# Reading the interface between a minibinder and a STAS/SEC14 domain

Target, from a STAS/SEC14 domain-containing protein of Halodesulfovibrio: MLKLLEGFGDETIAIETHGEITRSDYEEVLIPRAKEILETYEKVKCFMHITEGSTYSMGAVATDTVFGLRHLFAWERIALVTDVEWVHKAAGFFLPLMPFEAKLFSEKEYEYAKTWLES

Starting minibinder, 84 residues: GPKGWISAVMAILRVILGESDAYDDDLTPELAEEFKEAFSRYAPYRYRRARRHLRRARREGAEPEFLEEDEYFVRALKRLIEAQ

Folding the sequences together gives this model.
């Protein structure tokens, strides 16, 4: 499940993960919100809080990857907030090839991540 | 389903390369083909970095389990590049 978070700027998608994340979470929550922002703004900012124990279906990952790569220049900044260790390793592997700025933050850096993302 | 983002990417790569038929409820053949197209477009940019990472891991004596996964990823990217 993807839960929309409040308290972020109008150009920001802010989400928190809970339990299993499915294709419909992306198609019904994240993607429509991103497209709505792009009607007004040139670029989208993303704040993602990844909770412990979250899992992803293959369909969810495929949907997110397709959308993200097809709109590669629509992303301005991405903040990932998590204490999940494998996410920190994975981001080091994938993010340096992206034409947008992306940073990883620990859970205790939550407010700092929000400030950085919206600066 | 797969536990992490990387595990899911690897599982999808095995499906689109014909090495697995382990679809989950969310992954349709149409979506798998869209993933193949999108990922293949960026594979050339990723391939050199993946090879460099693998060479470093070998030099530093990484555990066989980590090397096997990295080796598969490099081969999968190469196959996607060559299929274009």
């Amino acid at each position: 499940m993807l839960k929309l978070l409040e308290g972020f700027g109008d150009e920001t998608i802010a989400i928190e993960t809970h339990g299993e994340i499915t294709r419909s979470d992306y198609e019904e929550v994240l993607i429509p919100r991103a497209k709505e922002i792009l009607e007004t703004y040139e670029k989208v900012k993303c704040f993602m809080h990844i909770t412990e124990g979250s899992t992803y279906s293959m369909g969810a990952v495929a949907t997110d990857t397709v959308f993200g790569l097809r709109h590669l220049f629509a992303w301005e900044r991405i903040a990932l907030v998590t204490d999940v260790e494998w996410v920190h390793k994975a981001a080091g592997f994938f993010l340096p090839l992206m034409p947008f700025e992306a940073k990883l933050f620990s859970e205790k850096e939550y407010e700092y991540a929000k400030t950085w993302l919206e600066s | 389903g797969p536990k992490g983002w990387i595990s899911a990417v690897m599982a999808i790569l095995r499906v689109i390369l014909g090495e697995s038929d382990a679809y989950d409820d969310d992954l349709t053949p149409e979506l798998a083909e869209e993933f193949k197209e999108a990922f293949s477009r960026y594979a050339p940019y990723r391939y050199r970095r993946a090879r460099r990472h693998l060479r470093r891991a070998r030099r530093e004596g990484a555990e066989p389990e980590f090397l096997e996964e990295d080796e598969y990823f490099v081969r999968a990217l190469k196959r996607l590049i060559e299929a274009q």

The site is largely helical and nonpolar. Binder helix 1 lies against target M58, V61, W86 and F94, and the following loop meets target R23 and S57 to G59. Helix 2 runs along target A62 to L72 and on to L97, while helix 3 reaches target F93.

All structures and binding effects here are computed predictions, not experimental findings. Each candidate is made from the working design, the best so far, and compared with it.

## Helix 2 and the loop before it

The first candidate carries L31→T. Binder L31, early in helix 2, rests against target R23, G59 and A62. The result is a large predicted loss, and the starting design stays. No reliable bound arrangement emerges, perhaps because the shorter threonine cannot fill the space that leucine occupies.

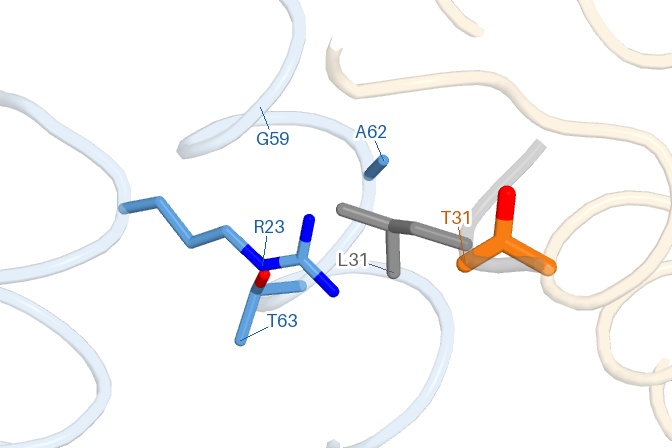
L31→T beside target R23, G59, A62 and T63, with the old side chain gray, the new one orange and target residues blue. Dashes in these pictures mark polar contacts in a single prediction; the description keeps to bonds found in a majority of the models.

Further along helix 2, A38→F replaces an alanine that touches target V66 and L69. This candidate ranks worse and is set aside. Phenylalanine keeps both neighbors and adds target R70, so the contacts alone do not explain the loss. The ring may be too bulky for this position.

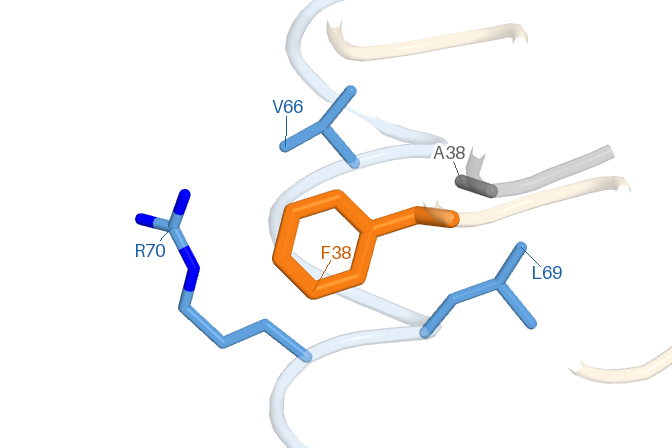
A38→F with target V66, L69 and R70.

In the binder loop, L27→F changes a leucine that lies against target M58. It is predicted to improve binding and enters the working design. The ring covers target G59 and A62 as well as M58. Binder D26 gains a hydrogen bond to the target G59 backbone, although binder D24 loses its hold on target M58. Small glycine and alanine residues probably leave a shallow surface that suits a flat ring.

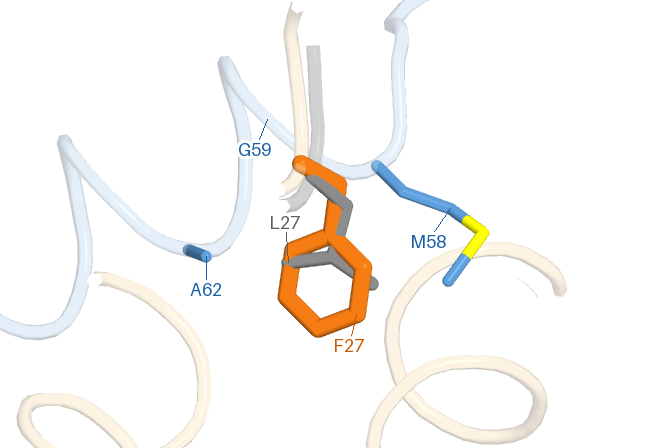
L27→F with target M58, G59 and A62.

The next candidate combines F27→Y, at that same ring, with T28→N, at a loop threonine hydrogen-bonded to target R23. It ranks far worse and is dropped. Its placement on the target is uncertain. Burying tyrosine's hydroxyl could be costly, but the two changes cannot be judged separately.

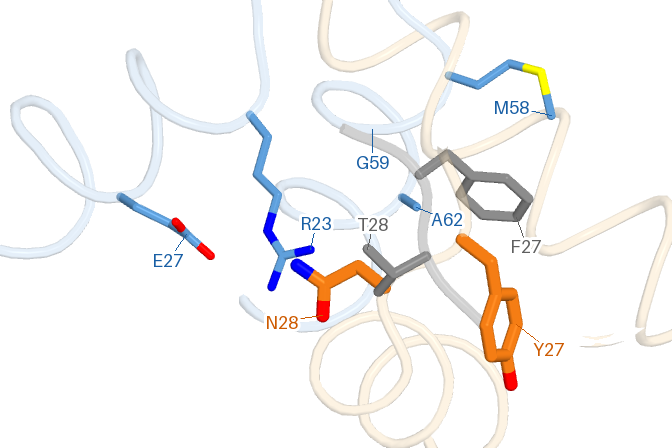
F27→Y and T28→N laid onto the earlier design's pose, near target R23, M58, G59 and A62.

F27→Q alone puts an amide in place of the ring covering target M58, G59 and A62. This is a much poorer predicted binder, so binder F27 stays. The candidate has no dependable pose, which suggests that a flexible polar side chain cannot replace the nonpolar packing.

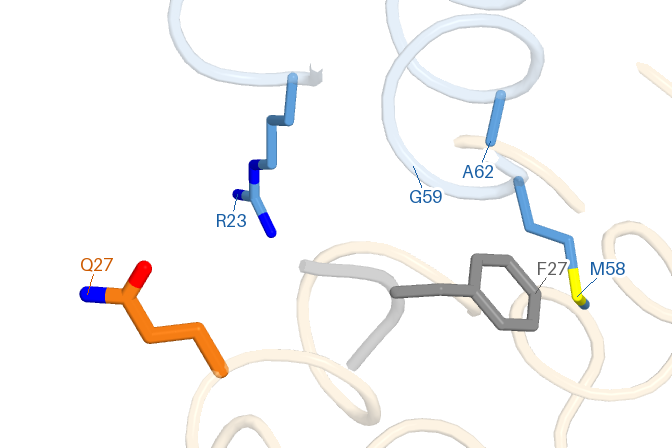
F27→Q laid onto the earlier design's pose, near target R23, M58, G59 and A62.

## The faces of helices 1 and 2

K3→Q and F35→Q come together. Binder K3, near the N terminus, only grazes target W86, while binder F35 in helix 2 sits against target A62 and T65. The pair is predicted to impair binding severely and is not kept. No convincing complex is modelled. Losing the ring is a plausible cause, though neither change is tested alone.

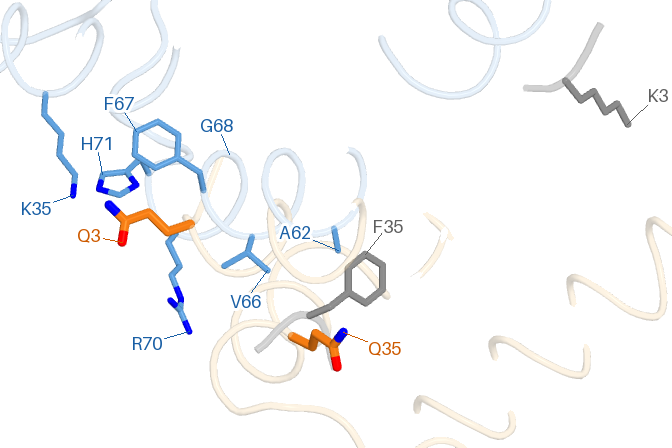
K3→Q and F35→Q laid onto the earlier design's pose, with target residues including A62, V66 and R70.

I6→V trims a carbon from a helix 1 residue that touches target A90 and F94. The ranking is essentially unchanged, and the working design keeps isoleucine. Valine still meets target A90 but falls short of F94, suggesting that this particular contact adds little.

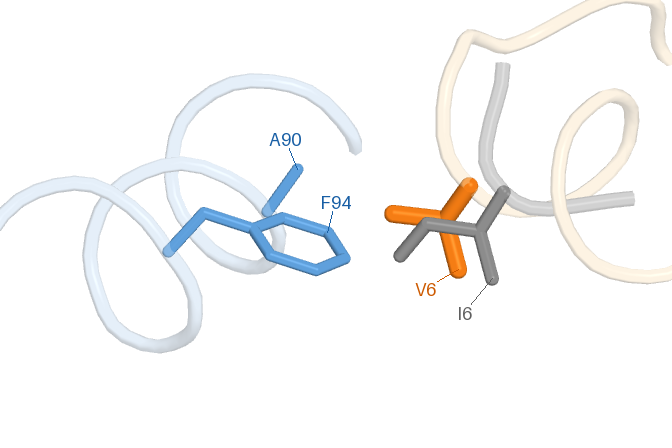
I6→V with target A90 and F94.

L31→S returns to the binder leucine lying on target R23, G59 and A62. The candidate is far inferior by the score, and leucine remains. As with threonine, no trustworthy pose results. A short hydroxyl-bearing side chain seems to lack the reach and nonpolar surface useful here.

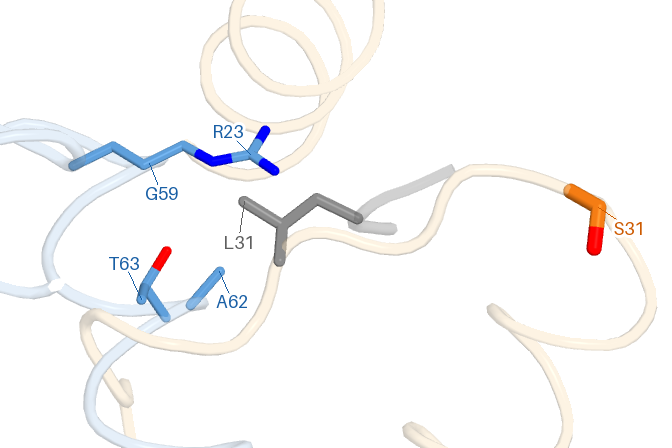
L31→S laid onto the earlier design's pose, near target R23, G59, A62 and T63.

D24→E lengthens a loop residue that now has no consistent target contact, and F39→L shrinks a helix 2 residue that only brushes target T65 and L69. Together they give a large predicted gain, and both are carried forward. Binder E24 lies against target M58 and hydrogen-bonds to its backbone, while binder L39 just skims target L69. Binder K3 also gains a backbone hydrogen bond with target Y56, and binder T28 loses its bond to target R23. Glutamate's reach may help, or leucine may let helix 2 settle better.

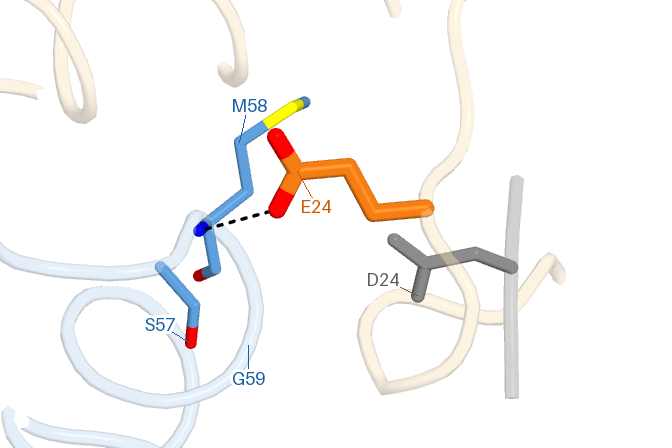
D24→E with target S57, M58 and G59.

Within helix 2, L31→P replaces the leucine on target R23, G59 and A62, and A50→G replaces an alanine touching target L97. This candidate ranks far worse and is discarded. It cannot be placed with confidence. Both changes remove packing surface, and both may weaken the helix: proline lacks a backbone NH, and glycine adds flexibility.

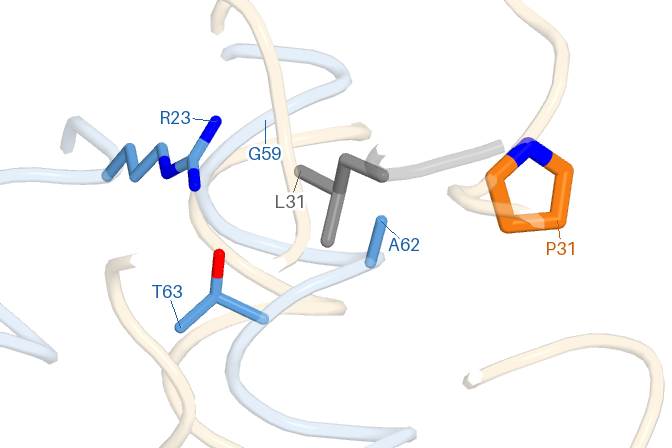
L31→P laid onto the earlier design's pose, near target R23, G59, A62 and T63.

## Around the target's aromatic residues

P2→Q alters a binder proline touching target T55, and W5→D replaces the helix 1 tryptophan set among target Y56, V61, W86 and F94. A large predicted loss follows, so neither is kept. Binder Q2 has no lasting contact, binder D5 retains only target W86, and the backbone bond to target Y56 disappears. A small charged group probably suits this nonpolar cluster poorly, though the proline change may contribute.

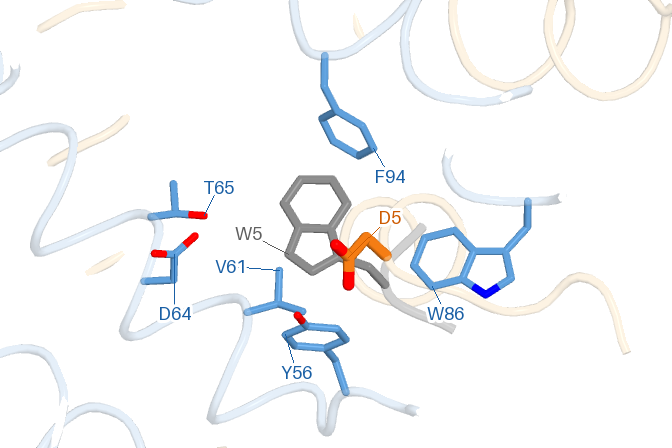
W5→D with target Y56, V61, D64, T65, W86 and F94.

On binder helix 3, D70→M changes an aspartate that sits against target F93. The candidate is a better predicted binder and becomes the working design. Methionine reaches both F93 and F94 of the target, and its flexible nonpolar chain likely suits those rings better than a carboxylate does. Binder H53 also gains a hydrogen bond to the target F93 backbone, and binder E63 a salt bridge with target K89.

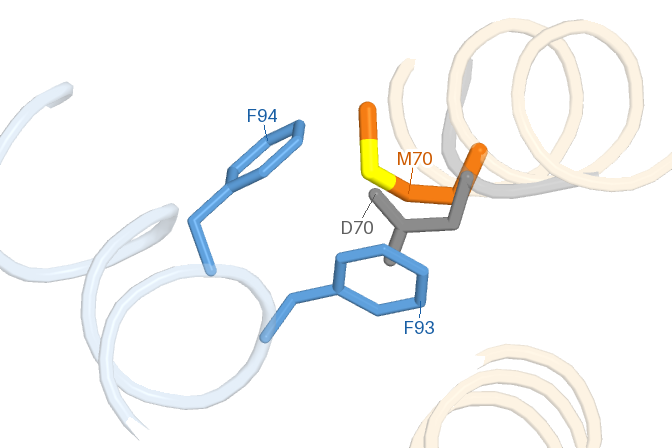
D70→M with target F93 and F94.

I12→F enlarges a helix 1 residue nestled against target M58, V61 and A62. It is predicted to impair binding greatly, so isoleucine stays. The ring has the same neighbors, but contacts shift around it: helix 1 gains some with target D64, F93 and F94, while binder P2, K3 and A11 lose theirs with target T55, Y56 and M58. The extra bulk may push the helix into a less favorable position.

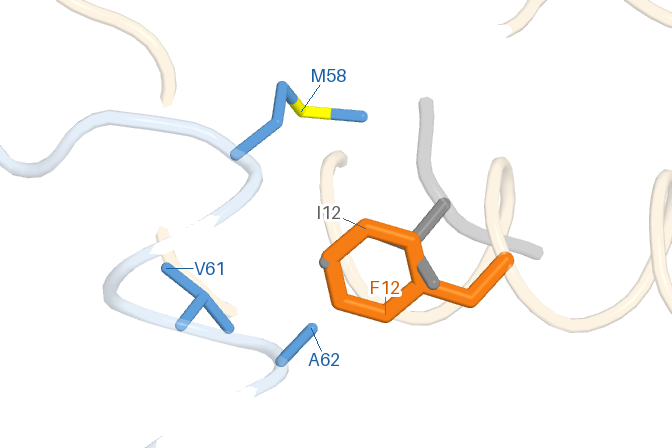
I12→F with target M58, V61 and A62.

W5→I replaces the ring among target Y56, V61, W86 and F94, while L31→N replaces the leucine on target R23, G59 and A62. The pair is inferior by the score and is left behind. Binder I5 keeps most of its neighbors, trading target F94 for A90. Binder N31 loses target G59 but hydrogen-bonds to target T63, and bonds to the target backbone at Y56 and M58 vanish. Retained packing and the new bond may explain why this loss is milder than earlier ones involving these positions.

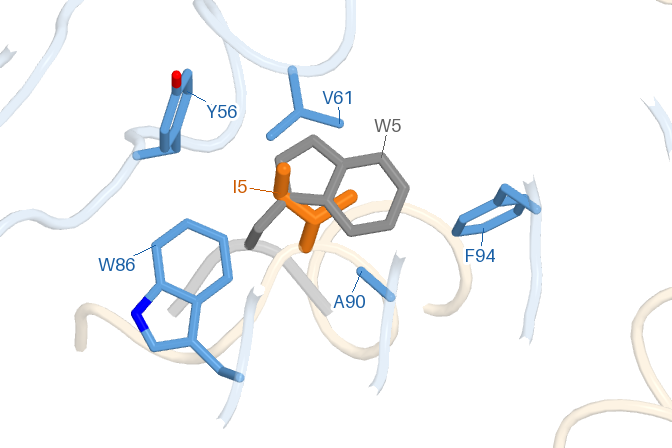
W5→I with target Y56, V61, W86, A90 and F94.

## The binder loop and the patch around target L97

E24→I changes the loop glutamate bonded to the target M58 backbone. With it, R46→F changes a helix 2 arginine that touches target L97 and bonds to its backbone. The candidate ranks better, and both changes join the working design. Both hydrogen bonds go, but binder I24 still lies on target M58, and binder F46 fits among target L69, L72, L97 and M98. Filling that nonpolar patch plausibly outweighs the lost bonds, although neither change can be credited alone.

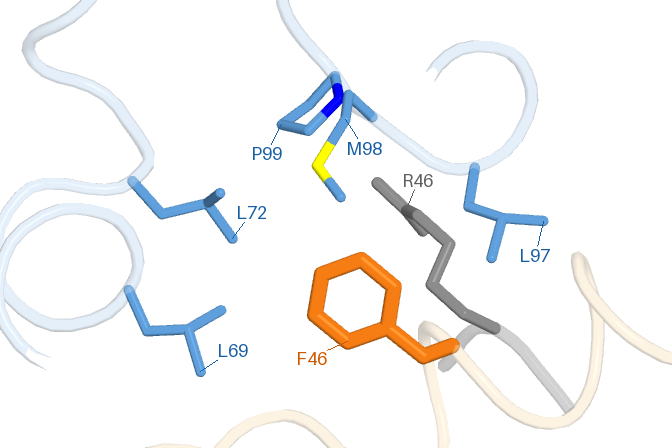
R46→F with target L69, L72, L97, M98 and P99.

R49→M alters a helix 2 arginine resting on target L97, and E69→D shortens a helix 3 glutamate resting on target F93. Predicted binding is about level, and neither is adopted. Each new residue keeps the same partner. Binder Y45 gains a bond to the target L97 backbone while binder F73 loses target F94, shifts that may offset each other.

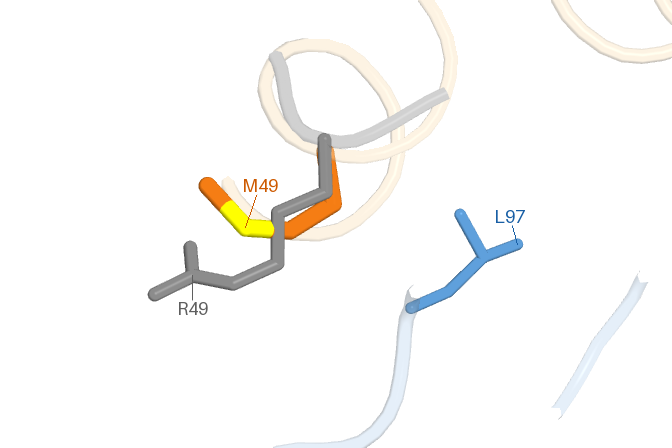
R49→M with target L97.

T28→D changes the loop threonine, which again hydrogen-bonds to target R23, and F66→E replaces a helix 3 ring lying on target F93. This candidate ranks about the same, leaving the working design as it is. Binder D28 forms a salt bridge with target R23, while binder E66 hardly reaches target F93. A gain and a loss may cancel, or both may matter little.

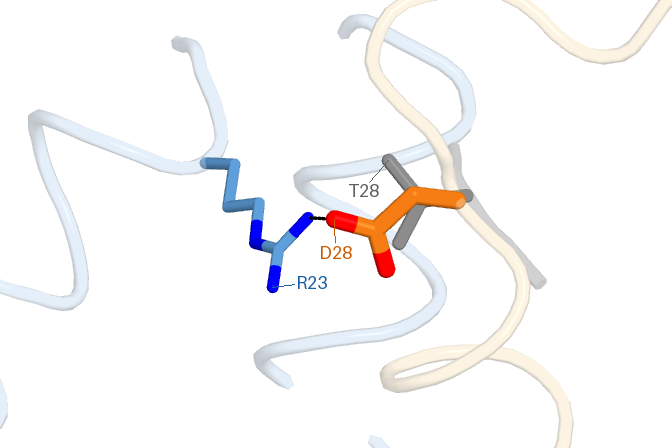
T28→D with target R23.

## The whole interface

The best design overall carries D24→I (by way of glutamate), L27→F, F39→L, R46→F and D70→M. It ranks far better than the start, and its interface is modelled with confidence.

Final sequence: GPKGWISAVMAILRVILGESDAYIDDFTPELAEEFKEALSRYAPYFYRRARRHLRRARREGAEPEFLEEMEYFVRALKRLIEAQ

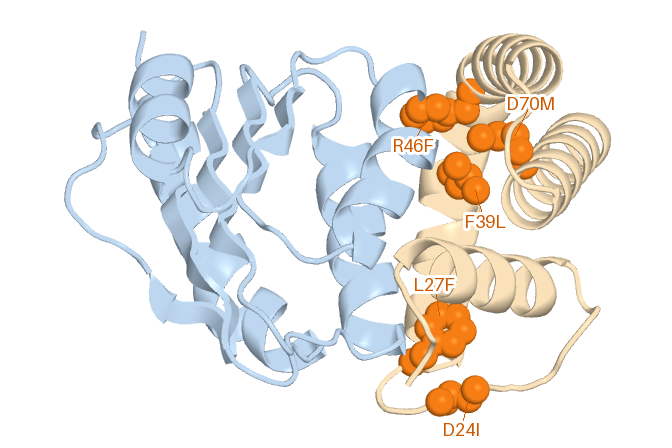
The final complex, with the target pale blue, the binder pale orange and side chains that differ from the start as orange spheres.

The predictions favor nonpolar side chains sized to each part of this target. Around target M58 to T65, they prefer phenylalanine at binder position 27, leucine at 31 and isoleucine at 12. Paired changes also support keeping binder F35 there, and binder W5 among the target's aromatic rings. Near target F93 to M98, they favor methionine at binder position 70 and, with less direct evidence, phenylalanine at 46. The better-ranked combinations also include leucine at binder position 39 and a side chain at 24 that reaches target M58.

Polar contacts border this surface, with binder D26 and T28 bonding to target R23, and binder E34 and E37 pairing with target R70, though their individual worth is untested. Binder positions 6, 28, 49, 66 and 69 appear to allow some variation.

The predictions argue against short polar residues at binder position 31, polar groups at 27 and probably at 5 and 35, and probably proline or glycine replacing contact residues in helix 2. They also disfavor phenylalanine at binder positions 12 and 38, where a larger side chain keeps or adds neighbors and still ranks worse.